Scientist: Which surface of the target does the binder cover?

Colleague: A largely hydrophobic face, edged with charged residues, on a MarR family winged helix-turn-helix transcriptional regulator from an unclassified Streptomyces. The binder lays two helices across it. All structures and outcomes here are computed predictions, with no binding measured.

Scientist: The target sequence is MVGPLYRRALRKVEQGEAVEGASVGVRSVLDLLRRKGDLTVPQLSRIQALSRQFVQRMVNDAVAHGWVETLPNPAHQRSSLIRITDEGRTLIATVLDREHTLNREVGGDLTDAEVRGCVRVLTEMLRTFDHVDVDD

The starting binder is SSSSASNLRMFKIMYSILEILEPKVEESLEEARRRGASPEEIERLEQLLAEINSLKARVERMIAELQ

Here is the predicted structure of the unmutated complex.
Amino acid sequence: MVGPLYRRALRKVEQGEAVEGASVGVRSVLDLLRRKGDLTVPQLSRIQALSRQFVQRMVNDAVAHGWVETLPNPAHQRSSLIRITDEGRTLIATVLDREHTLNREVGGDLTDAEVRGCVRVLTEMLRTFDHVDVDD
Amino acid sequence: SSSSASNLRMFKIMYSILEILEPKVEESLEEARRRGASPEEIERLEQLLAEINSLKARVERMIAELQ
């Protein structure tokens, strides 16, 4: 189970890297905007639990590619609303359809026990990095 | 550096694994609700999904700090 899952996850990452122009962070922004409508950078930052600086970089990249646009915010003049464009909708729809198919193929036969085991392993791996990054 | 690039790749793989696990738990939770599973089973699955979402947020933050 672990060996095949790892190889499939690695292949998924490599495929995402080969399909440049839409990083994981940019895709997450597009998916949120598609589902929830127009949002500000602070709202995206809170929903994603990511820094405003990182979210701003992802939005700027998406604007440069024409996947989102900025609009005046009638509730707050200092915070722009971010709106997904038709081009952005097409991109994220294609990406999500492909990822849905891949995720079903890779994870379709996992049991609840195997899922819990994977979560435990990932938690332990992150604890190692927390000690290096957080204790200081 | 090579250590930073290696960590970035590892975090991306972790994120991809979590993306595979999340819909599986969501399906399990939906099925459990549909068949009227015990409150204990529902809560266990809800907690597992919450753990996955928490890990996704942590891993995404690590990726952001390395990019």

Each candidate is compared with the reference, the best design so far. What does I52L+R58M do?

Colleague: In the binder's second helix, I52 rests on target V119, while R58 lies against L126 and forms a salt bridge with D130. Predicted affinity falls, and no reliable pose emerges. Losing the salt bridge may matter, though reshaping position 52 could too.

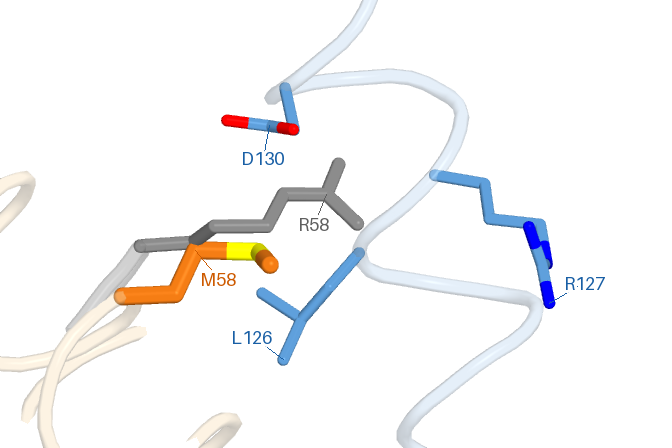
R58M near target L126, R127 and D130, with the old side chain gray, the new one orange and target residues blue. Each close-up shows one of several predicted models, with close polar atoms joined by dashes; the discussion ignores those that don't recur across predictions.

Scientist: And A64P?

Colleague: A64, late in the second helix, touches target F54. The candidate is predicted to bind more weakly and has no dependable pose. Proline lacks the amide hydrogen that helices rely on, so it probably distorts this one.

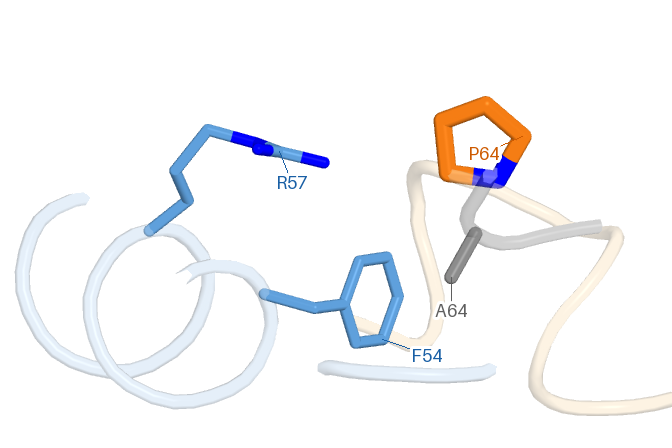
A64P laid onto the earlier design's pose, near target F54 and R57.

Scientist: What about R44E+A64W?

Colleague: Binder R44 sits near the like-charged target R116, and A64 again touches F54. Predicted affinity is about unchanged. W64 reaches target M58 as well as F54, E44 hardly meets R116, and binder K24 loses a hydrogen bond. Gains and losses may cancel.

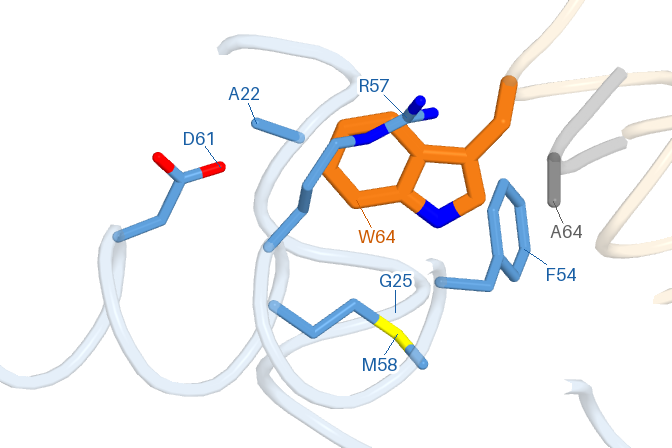
A64W near target F54, R57 and M58.

Scientist: What happens with M10Q+I20D?

Colleague: Both are in the first helix, M10 against target M125 and F129, I20 against L5 and V106. The pair underperforms in silico, without a trustworthy pose. Both put polar groups against hydrophobic partners, which is probably costly.

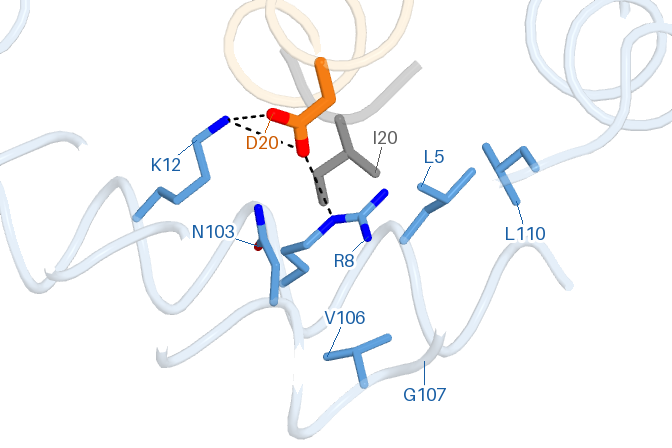
I20D near target L5, N103 and V106.

Scientist: And I13A+P23V?

Colleague: Also in the first helix, I13 touches target Y6 and L10, while P23 has no lasting contact. Predicted affinity rises, making this the reference. A13 keeps the same partners, V23 meets target H100, N103 and R104, and binder E27 now lies against R104. Removing proline may regularize the helix, but neither mutation is tested alone.

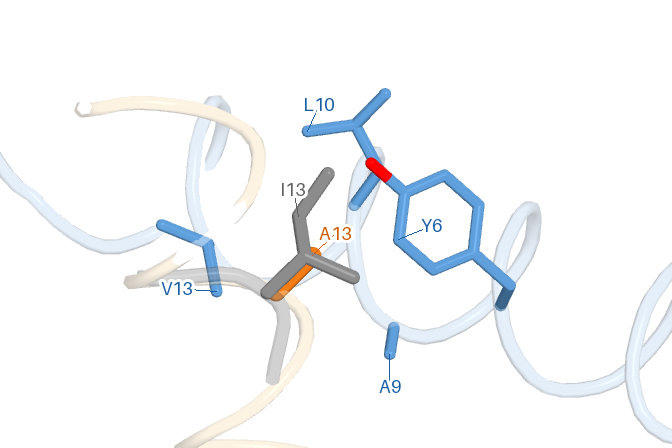
I13A near target Y6, A9 and L10.

Scientist: How does I20V fare?

Colleague: I20 now rests on target N103 and V106. The model finds binding about as likely as before, so the reference stays. Valine keeps both partners, suggesting that isoleucine's extra carbon adds little.

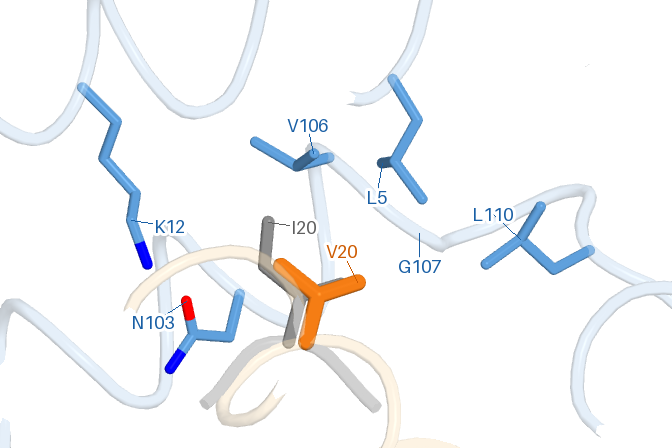
I20V near target N103 and V106.

Scientist: What about L21F+V59K?

Colleague: L21 in the first helix contacts target V115 and C118, and V59 in the second contacts L126. The candidate is less likely to bind, by the model. F21 adds target L5, L110 and V119, and K59 still touches L126, but binder M14 loses L122 and M125. The ring may displace nearby packing, or lysine may suit its hydrophobic site poorly.

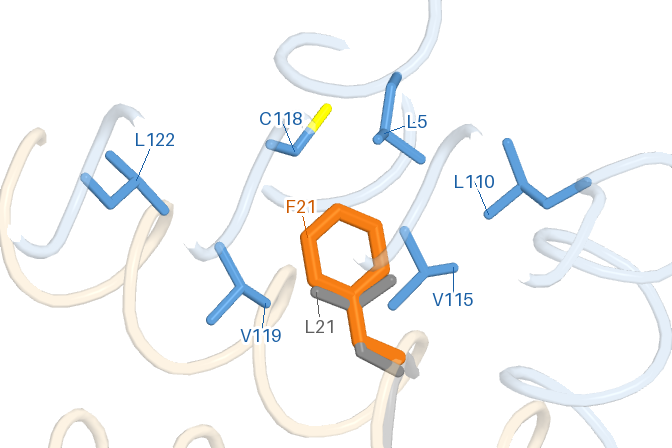
L21F near target L5, L110, V115, C118 and V119.

Scientist: And F11H+I20R?

Colleague: F11, in the first helix, lies on target L126 and F129, and I20 on N103 and V106. Predicted affinity falls sharply, and the binder's placement is uncertain. As with I20D, a charge at 20 may be unwelcome, though histidine also makes position 11 more polar.

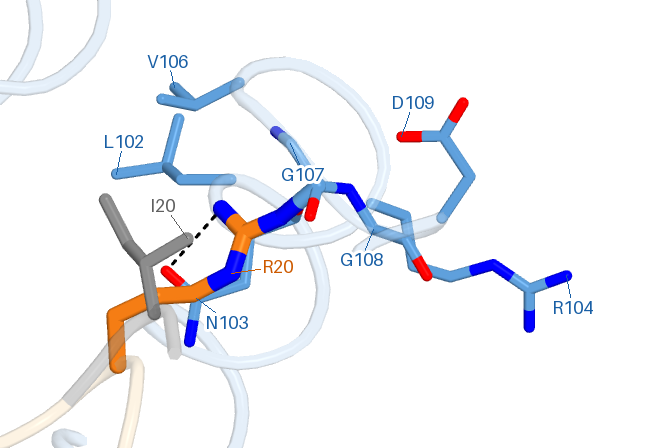
I20R near target N103, V106 and G107.

Scientist: What does L21H do alone?

Colleague: It replaces the leucine against target V115 and C118, and is predicted to bind more weakly. Histidine keeps those contacts and adds L110, but its polar ring probably pays a price for leaving water to sit among hydrophobic groups.

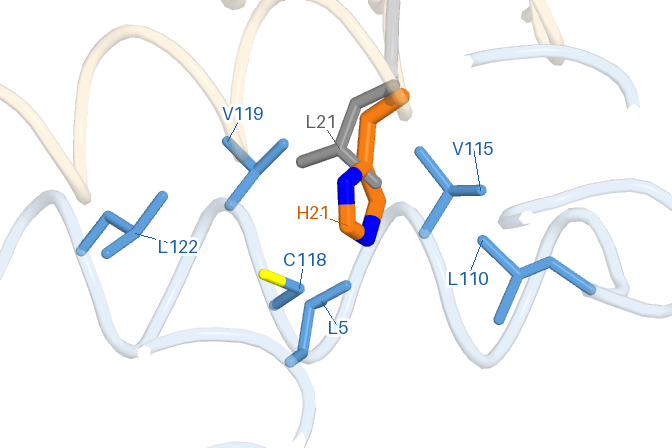
L21H near target L110, V115 and C118.

Scientist: How about S28R+L55Y?

Colleague: Binder S28, in the first helix, only grazes target D112, and L55, in the second, rests on T123. This underperforms badly in silico, with no reliable pose. Both side chains grow, so crowding is plausible at either site.

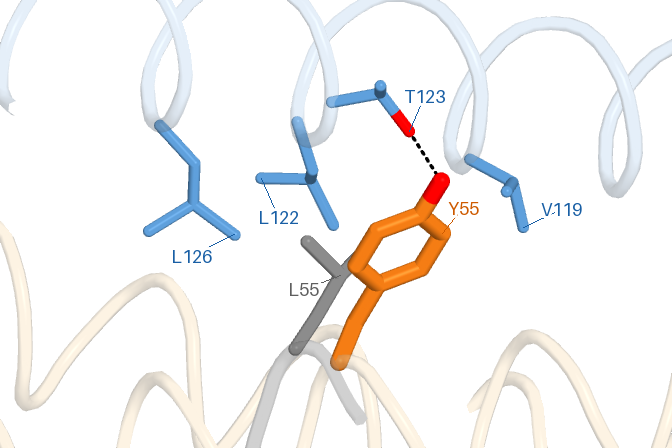
L55Y near target V119, T123 and L126.

Scientist: And L55Y+E60S?

Colleague: Besides L55 on target T123, this changes E60, which hydrogen-bonds to target S28 and touches L50. The candidate is far less likely to bind, by the model, and its pose is unresolved. The recurring tyrosine is a suspect, although serine may also be too short to reach E60's partners.

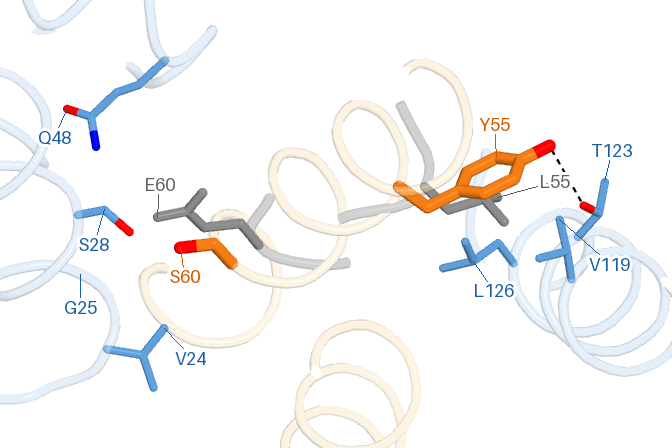
L55Y and E60S near target V24, S28, V119 and T123.

Scientist: What about L21M+E27K?

Colleague: L21 lies on target V115 and C118, and E27 forms a salt bridge with R104. Predicted affinity falls steeply, leaving no credible pose. Lysine could turn that attraction into repulsion, and flexible methionine may fit less snugly than leucine.

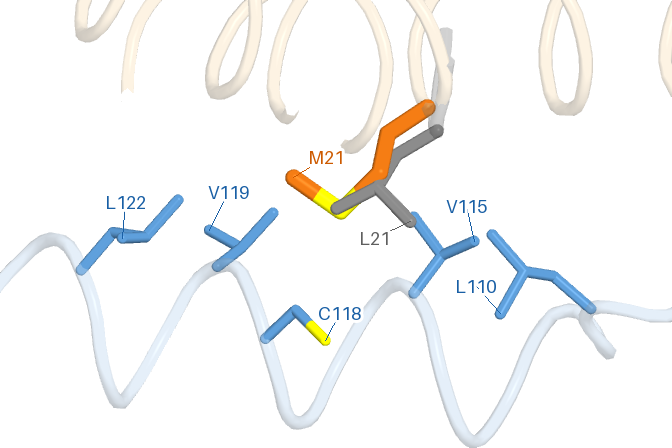
L21M near target V115, C118 and V119.

Scientist: And E60M?

Colleague: It replaces the glutamate that contacts target S28 and L50. The candidate is predicted to bind more tightly and becomes the reference. Methionine gives up the hydrogen bond, keeps L50 and adds target V24 and G25. A long, nonpolar side chain apparently suits this patch better than a charged one.

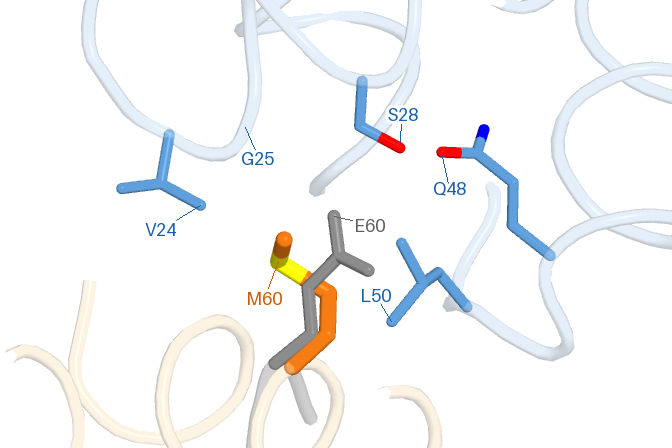
E60M near target V24, G25, S28 and L50.

Scientist: What does L55W+M60R do?

Colleague: L55 now touches target V119 and T123, and M60 covers V24, G25 and L50. The pair is predicted to bind far more weakly. W55 hydrogen-bonds to T123 and touches L126 but leaves V119, binder R58 loses L126, and R60 keeps only V24. Bulk at 55 and charge at 60 could each contribute.

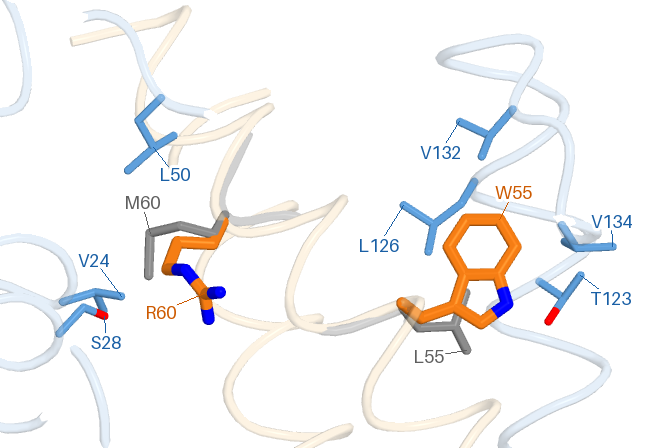
L55W and M60R near target V24, L50, T123 and L126.

Scientist: How about E65A?

Colleague: E65, near the binder's end, has no persistent target contact. Predicted affinity holds steady, so the mutation is not kept. Alanine makes no lasting contact either, which probably explains the indifference.

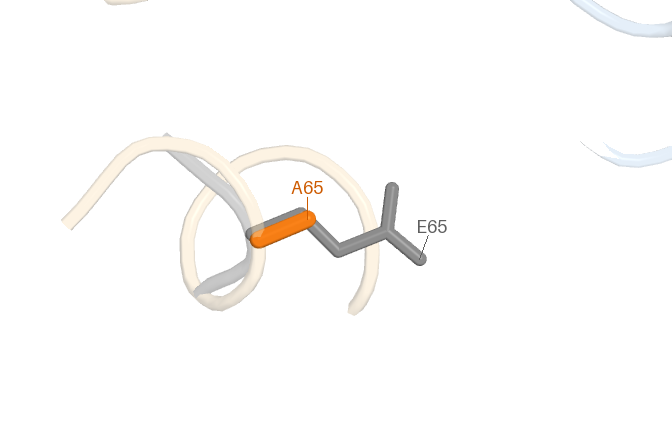
E65A, with no target residue close enough to draw.

Scientist: And M10L+K24I?

Colleague: M10 now touches target Y6 and F129. Binder K24 hydrogen-bonds to the backbone of target G108 and lies along L110 and V115. The candidate underperforms in silico. The new leucine keeps only F129, while I24 touches G107 and L110 without the hydrogen bond. Both may lack the reach of the originals.

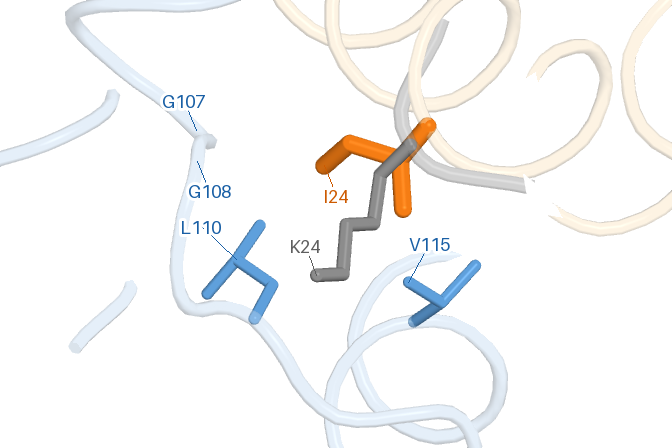
K24I near target G107, G108, L110 and V115.

Scientist: What about S3E+K12L?

Colleague: In the first helix, S3 has no stable contact, while binder K12 touches target V13 and forms a salt bridge with E17. This outperforms the reference in silico and replaces it. E3 stays out of contact, and L12 sits against target V13 and V24. Hydrophobic packing may outweigh the lost salt bridge, though glutamate could help by stabilizing the start of the helix.

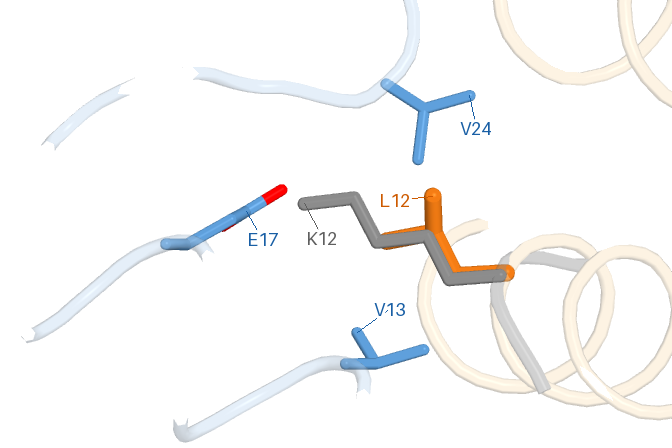
K12L near target V13, E17 and V24.

Scientist: And I20V in this background?

Colleague: I20 here touches target L5, N103 and V106. Predicted affinity is essentially level, and isoleucine stays. Valine loses L5 but keeps the others, so that contact seems dispensable.

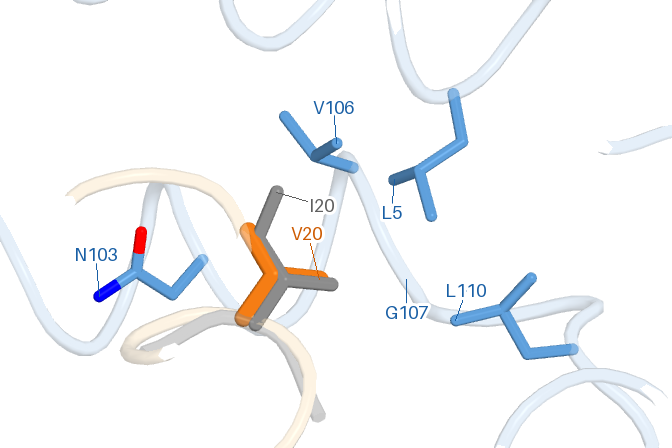
I20V near target L5, N103 and V106.

Scientist: Which design is best overall?

Colleague: The one carrying S3E+K12L+I13A+P23V+E60M. It has a confidently modelled interface and is far more likely to bind than the start, by the model.

Its sequence is SSESASNLRMFLAMYSILEILEVKVEESLEEARRRGASPEEIERLEQLLAEINSLKARVMRMIAELQ

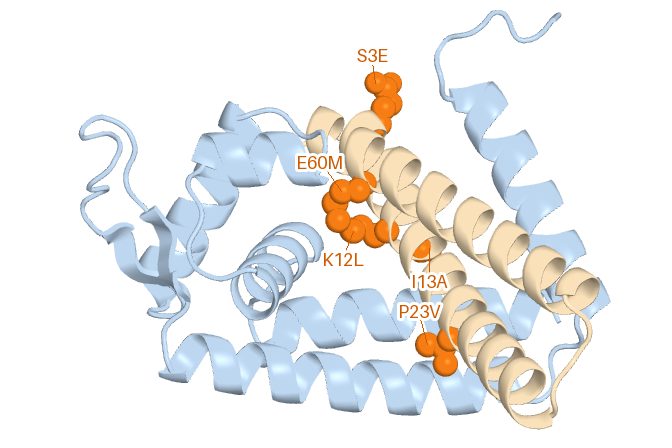
The final complex, with the target pale blue, the binder pale orange and side chains that differ from the start as orange spheres.

Scientist: So what does this target want from a binder?

Colleague: The predictions favor nonpolar side chains of the right size. On the first helix, M10, F11, M14 and L18 cover the target stretch from L122 to F129, leucine at 21 fits V115 and C118, and isoleucine or valine serves at 20. Leucine at 12, alanine at 13 and valine at 23 are favored too, though each arrives in a pair. On the second helix, I52, L55 and V59 cover target V119, T123 and L126, and the clearest single gain is methionine at 60, against V24, G25 and L50.

At the edges, the favored design keeps binder K24 on the target backbone, E27 paired with target R104, and R58 with target D130. The predictions argue against histidine at 21 and proline at 64. Less certainly, since those mutations come in pairs, they discourage charge at 20, polar residues at 10 and 11, and aromatics at 55. Extra contacts alone do not ensure higher predicted affinity.